The target is a GntR family transcriptional regulator from Actinomycetota, possibly a single domain of it. The site is a mostly helical surface, rich in charged side chains, with some hydrophobic ones among them.

Target sequence: MKAPRLLLRVHVKEVILERILSGEYEPGERLVETRLAREFETSQVPVREALRDLESLRLVESEPFRGARVRKVSRQELVEIYPIRSAIEEVAVRQATIELDGHVRELELHLVAMEKAAGEGDRHEQVRSDVAFHQTIVDASGNAILGEVWRSLRIEGRTMITTLRTGIKLEEIAAIHEPILRAIRVKDPDAAAAAMRRHFDALGSLLEERDI

Starting binder, a 93-residue minibinder: SEDIEILEEFLKQLKKLLKQVEEARRRHEKIDKKEVRRQVFSIMQKLQELSREMRRRGRKRNSEEIRDLMDEVYEEMFKIIEAVYEAKKERNQ

All structures here, and the direction of every change in binding, are computed predictions that no measurement has confirmed. Residues named below with numbers up to 93 are the binder's, and higher numbers are the target's. Each design is made from, and compared with, the incumbent, the best design so far.

Problem: What does E82K+Y85K, in helix 3, do to the starting binder?

Solution: Predicted binding is weaker. Glu82 forms a salt bridge with target Lys116, and Tyr85 rests against Lys116 and Glu120. The variant cannot be placed reliably, perhaps because the new lysines repel Lys116.

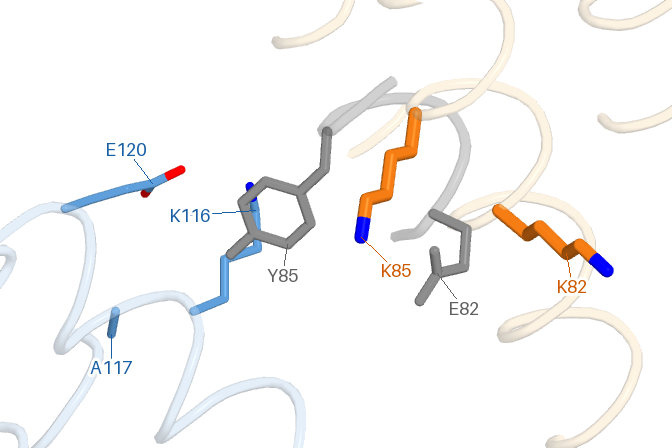
E82K+Y85K near target Lys116 and Glu120; close-ups show old side chains in gray, new ones in orange and target residues in blue. Only one of the repeated predictions is pictured each time, with dashes for its possible hydrogen bonds; some don't hold up in repeat predictions, and the text doesn't count them.

Problem: How does Y74F, in helix 3, fare?

Solution: It is predicted to be harmful. Tyr74 hydrogen-bonds to target Glu106 and lies against Glu106 and Leu109. Phenylalanine lacks the hydroxyl, and the binder's position becomes uncertain, suggesting that this design depends on that bond.

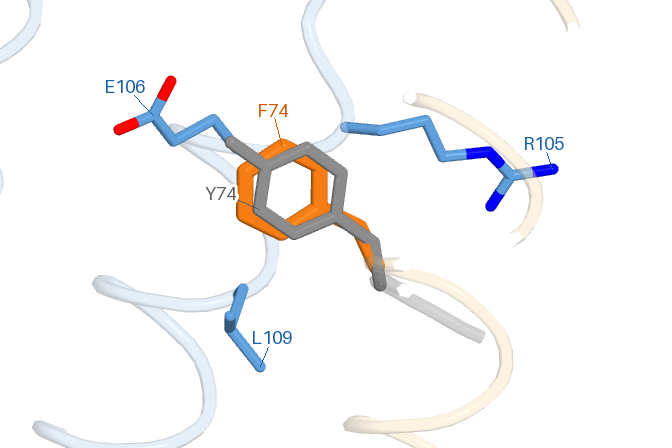
Y74F with target Arg105, Glu106 and Leu109.

Problem: What follows from Q48M+F78W, in helices 2 and 3?

Solution: Predicted binding weakens. Gln48 only grazes the target around Glu106 and His110, while Phe78 covers Glu108, Leu109 and Val112. No dependable complex emerges. Tryptophan may be too bulky, but either swap could be responsible.

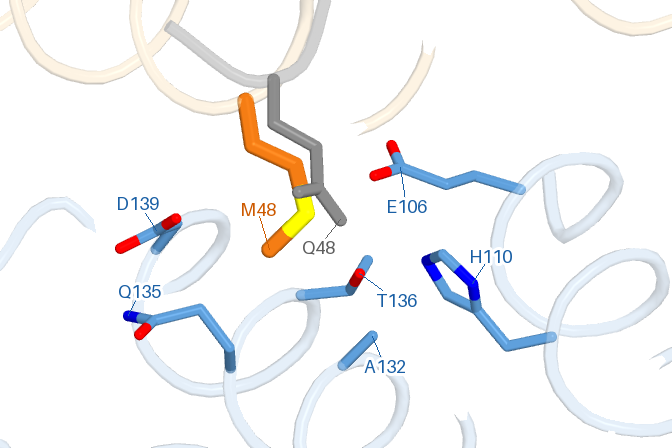
Q48M with target Glu106, His110, Ala132 and Thr136.

Problem: What is the effect of R37Y+S51R, both in helix 2?

Solution: The pair is predicted to be harmless, and the incumbent stays. Position 37 trades a salt bridge with target Asp122 for packing on Glu125. Ser51 has no lasting contact, whereas Arg51 pairs with Glu106. Packing by Arg52 and Arg55 disappears, so gains and losses may cancel.

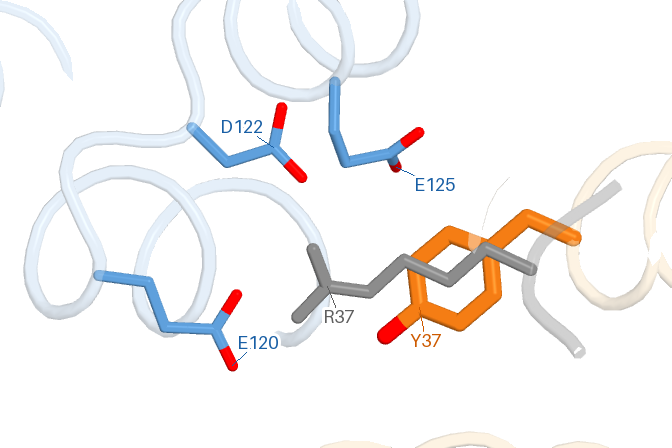
R37Y with target Glu120, Asp122 and Glu125.

Problem: How does F41Y+I81W, in helices 2 and 3, compare?

Solution: Predicted binding is about the same, so neither swap is kept. Tyr41 leans on target Arg128 as Phe41 does. Trp81 packs against Leu109, which Ile81 merely brushes, and Asp71 gains a hydrogen bond to His103, but Lys33 loses its salt bridge with Glu120.

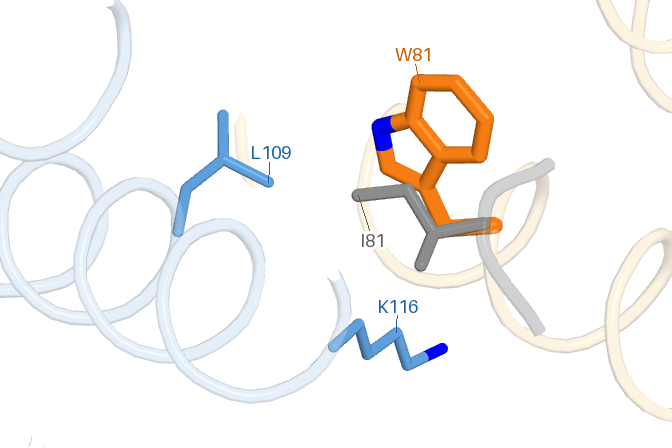
I81W with target Leu109 and Lys116.

Problem: What about R59M+F78Y, in a loop and helix 3?

Solution: This design is predicted to be neutral and is set aside. Neither residue at 59 holds a contact. Tyr78 keeps target Val112 but loses the packing of Phe78 on Glu108 and Leu109. Asp71 reaches His103, which may compensate.

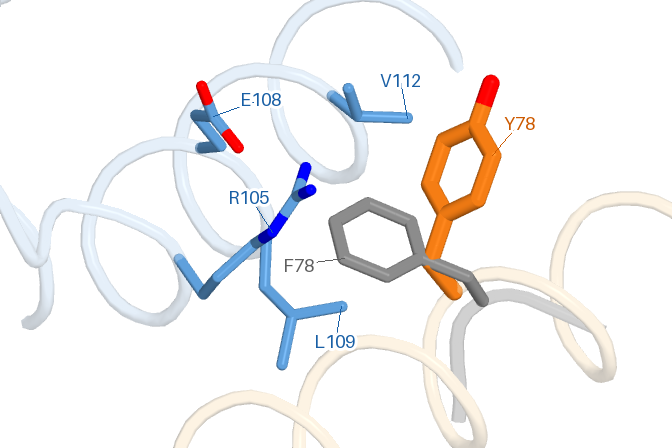
F78Y with target Glu108, Leu109 and Val112.

Problem: How does R55N+F78W, in helices 2 and 3, turn out?

Solution: Weaker binding is predicted. The incumbent has Arg55 against target Ala140 and Phe78 on the patch around Leu109, while the variant's placement is unclear. Both designs containing Trp78 lose ground, which casts suspicion on its size without isolating it.

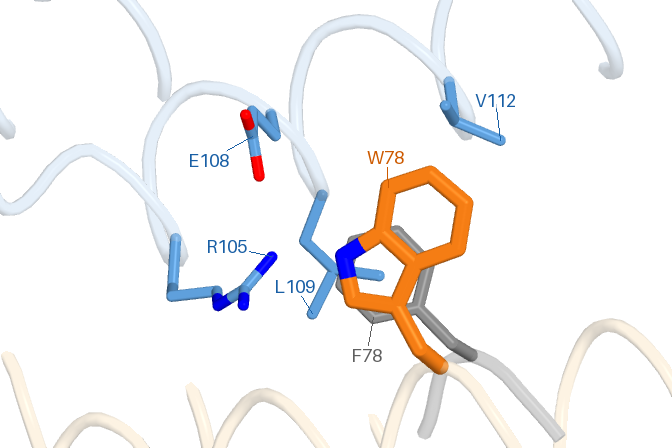
F78W with target Arg105, Glu108, Leu109 and Val112.

Problem: What does R59M do alone?

Solution: It is predicted to be harmless, and the incumbent remains. Neither arginine nor methionine engages the target steadily from this loop. Packing of Arg55 on Ala140 and Tyr74 on Leu109 lapses without evident cost.

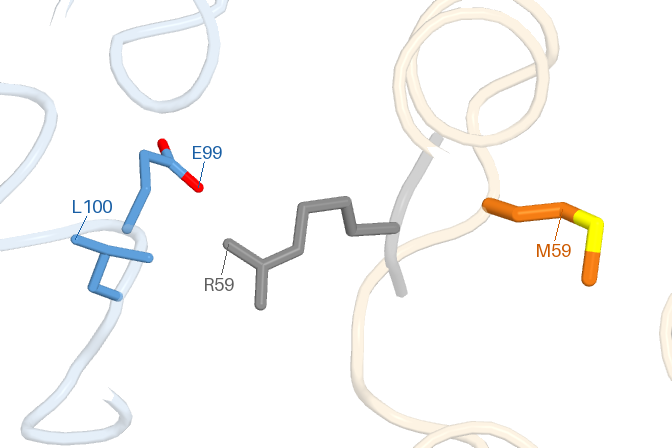
R59M with target Glu99 and Leu100.

Problem: What results from K33Y+M77L, in helices 2 and 3?

Solution: The swaps are predicted to be harmful together. Lys33 pairs with target Glu120, and Met77 touches Leu109. Tyrosine removes the charge and leucine shortens the reach, so either might explain why the variant has no well-defined placement.

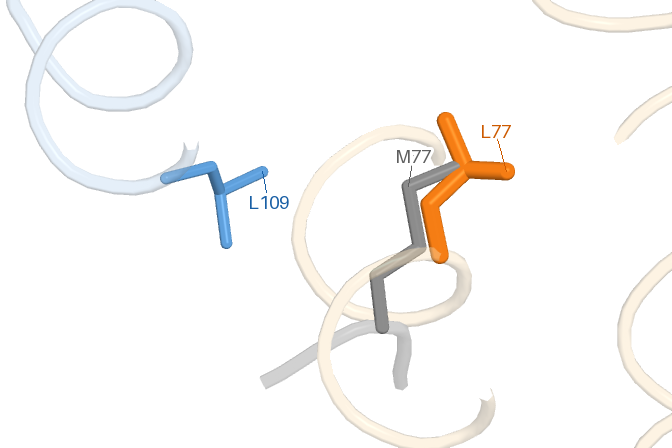
M77L with target Leu109.

Problem: How does Q48F+R59D, in helix 2 and the loop, fare?

Solution: Predicted binding falls. Gln48 is barely in contact, Arg59 has no steady partner, and the variant's position is unresolved. The ring may crowd the target near Glu106, or the aspartate may be repelled by this acidic surface.

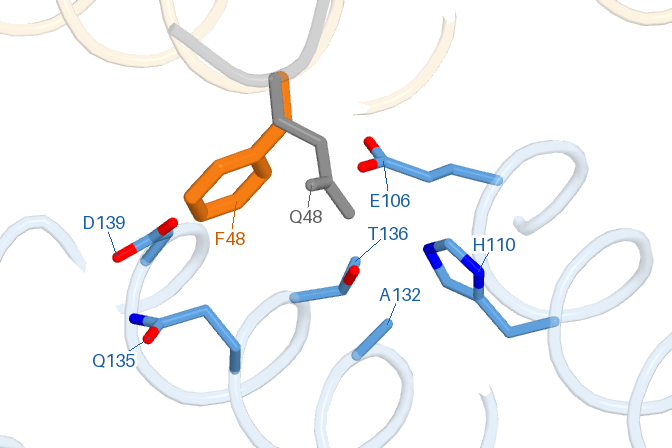
Q48F, laid onto the incumbent's pose, with target Glu106, His110, Ala132 and Thr136.

Problem: What happens with F41Y+M44L, both in helix 2?

Solution: Predicted binding is far stronger, and this design becomes the incumbent. Where Phe41 only packs on target Arg128, Tyr41 packs on and hydrogen-bonds to both Glu125 and Arg128. Position 44 shifts from Leu109 and His110 to Glu106, while Arg52 and Arg55 release Asp139 and Ala140. Tyr41 makes no such hydrogen bonds in F41Y+I81W, so Leu44 may help seat it.

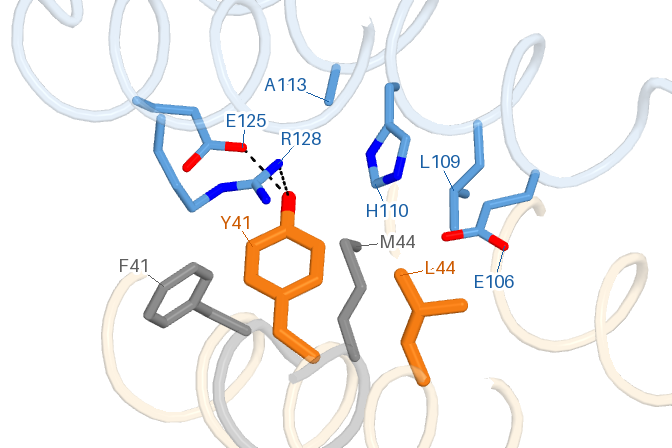
F41Y+M44L with target Glu106, Leu109, His110, Glu125 and Arg128.

Problem: What does Y41N+Y74R, in helices 2 and 3, do?

Solution: It is predicted to be very harmful. The swaps remove the Tyr41 ring from target Glu125 and Arg128, and the Tyr74 ring from Arg105 and Glu106. No reliable arrangement remains. Asparagine may be too short, and arginine may repel Arg105.

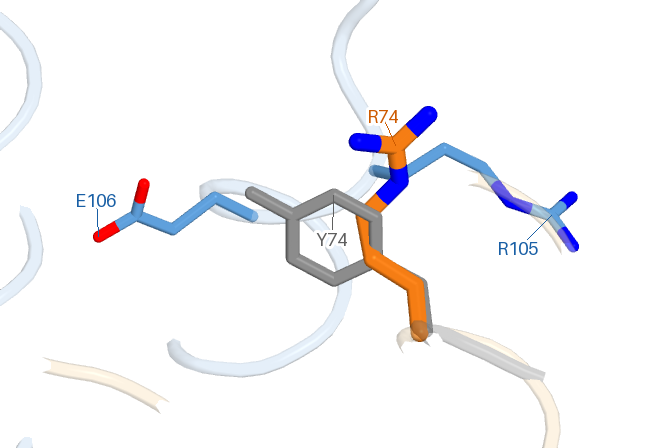
Y74R, laid onto the incumbent's pose, with target Arg105 and Glu106.

Problem: How does S51R+Y74F, in helices 2 and 3, compare?

Solution: The pair is predicted to be helpful and is carried forward. Arg51 adds a salt bridge with target Glu106, and Phe74 retains the packing on Arg105 and Glu106. Asp71 gains a hydrogen bond to His103, while Phe78 loses Leu109. Unlike in the starting binder, Tyr74 has no hydrogen bond to give up, which may explain why phenylalanine is now acceptable.

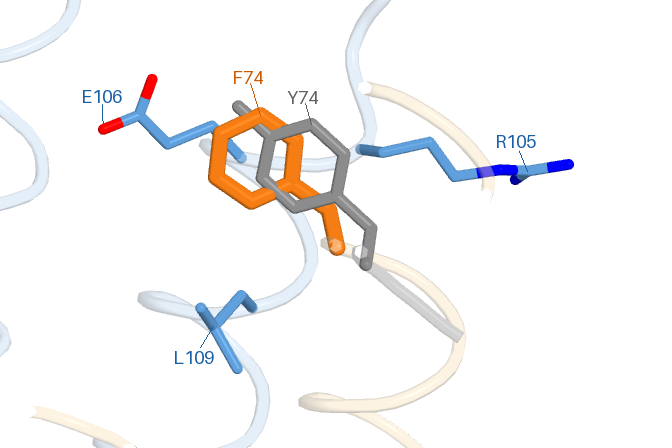
Y74F with target Arg105, Glu106 and Leu109.

Problem: What is the effect of E64L+Y85H, both in helix 3?

Solution: Much weaker binding is predicted. Position 64 has no steady contact either way. His85 keeps the packing of Tyr85 on target Lys116 and Glu120 and adds a hydrogen bond to Glu120. Arg37 exchanges Glu125 for Glu120, and Arg52 regains Asp139. These contacts do not explain the drop.

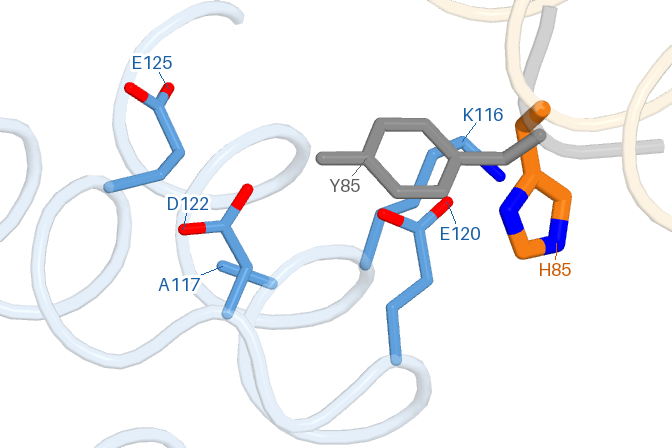
Y85H with target Lys116 and Glu120.

Problem: What follows from Q48M+F74K, in helices 2 and 3?

Solution: Predicted binding drops sharply. In the incumbent, Gln48 hydrogen-bonds to target Glu106, and Phe74 lies on Arg105 and Glu106. Methionine cannot replace that bond, and lysine brings positive charge beside Arg105. Either could account for the variant's uncertain placement.

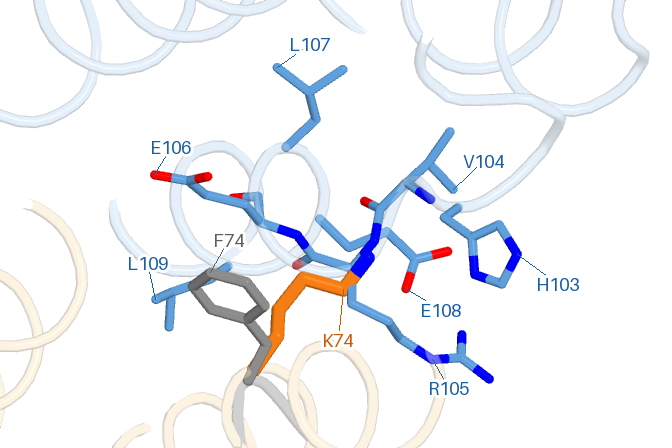
F74K, laid onto the incumbent's pose, with target Arg105 and Glu106.

Problem: How does Y41N+F74N, in helices 2 and 3, turn out?

Solution: This design is predicted to be strongly harmful. Small polar side chains replace the rings that meet target Glu125 and Arg128 on one side, and Arg105 and Glu106 on the other. The complex is poorly defined, plausibly because asparagine offers too little packing surface.

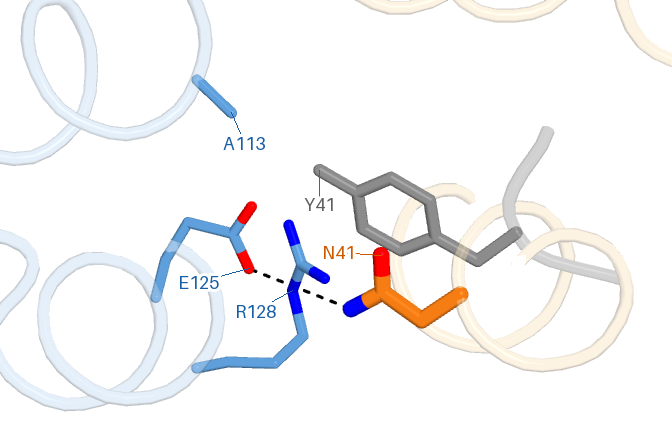
Y41N with target Ala113, Glu125 and Arg128.

Problem: What does F78I, in helix 3, do?

Solution: Predicted binding is stronger, and the swap joins the incumbent. Phe78 now touches target Glu108 and Val112, while Ile78 keeps both and recovers Leu109. A compact, branched side chain seems to fit this hydrophobic patch better than a ring.

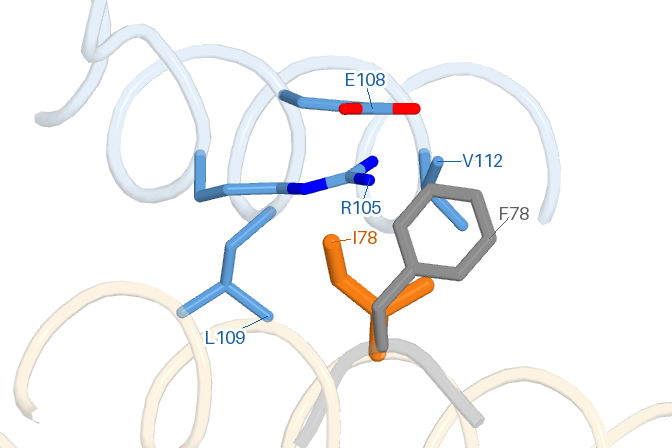
F78I with target Glu108, Leu109 and Val112.

Problem: What is the effect of Y41F, in helix 2?

Solution: It is predicted to be very harmful. Tyr41 hydrogen-bonds to target Glu125 and Arg128. Without the hydroxyl, the binder adopts a different pose, with Phe41 against Glu148 and Val149. This single swap suggests that the hydroxyl anchors the incumbent at its site.

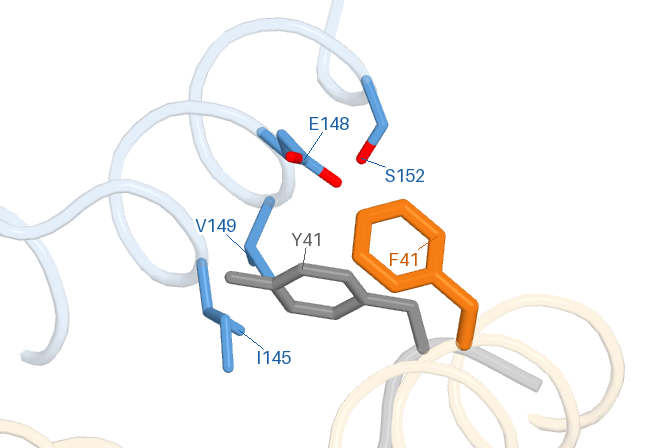
Y41F, with the incumbent laid onto the variant's pose, beside target Glu148 and Val149.

The best design overall carries F41Y+M44L+S51R+Y74F+F78I. Its predicted binding is far stronger than the starting binder's, and its interface is modelled with confidence.

Final sequence: SEDIEILEEFLKQLKKLLKQVEEARRRHEKIDKKEVRRQVYSILQKLQELRREMRRRGRKRNSEEIRDLMDEVFEEMIKIIEAVYEAKKERNQ

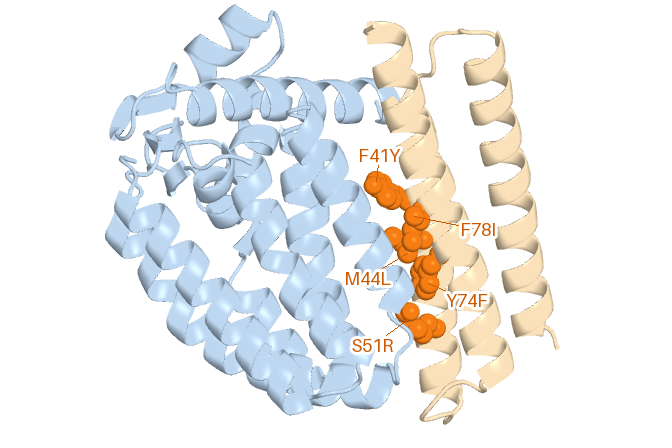
The whole final complex, with the target in pale blue, the binder in pale orange and side chains that differ from the start as orange spheres.

The predictions favor a hydrophobic center surrounded by matched polar contacts. Binder position 41 wants tyrosine, whose ring and hydroxyl engage target Glu125 and Arg128. Leu44, Met77 and Ile78 gather on target Leu109, with isoleucine preferred to phenylalanine at 78. Position 74 favors an aromatic ring over target Arg105 and Glu106, while Gln48 and Arg51 give Glu106 polar partners.

At the edges, the favored design sets Lys33, Arg37 and Lys88 against the acidic cluster of target Glu120, Asp122 and Glu125. Glu75 meets target Arg105, Asp71 meets His103, and Tyr85 and Glu86 meet Lys116.

The clearest thing to avoid is losing the hydroxyl at 41. On evidence from paired swaps only, the predictions also disfavor asparagine at 41, charged or small polar residues at 74, tryptophan at 78, hydrophobic replacements at 48, and lysines facing target Lys116.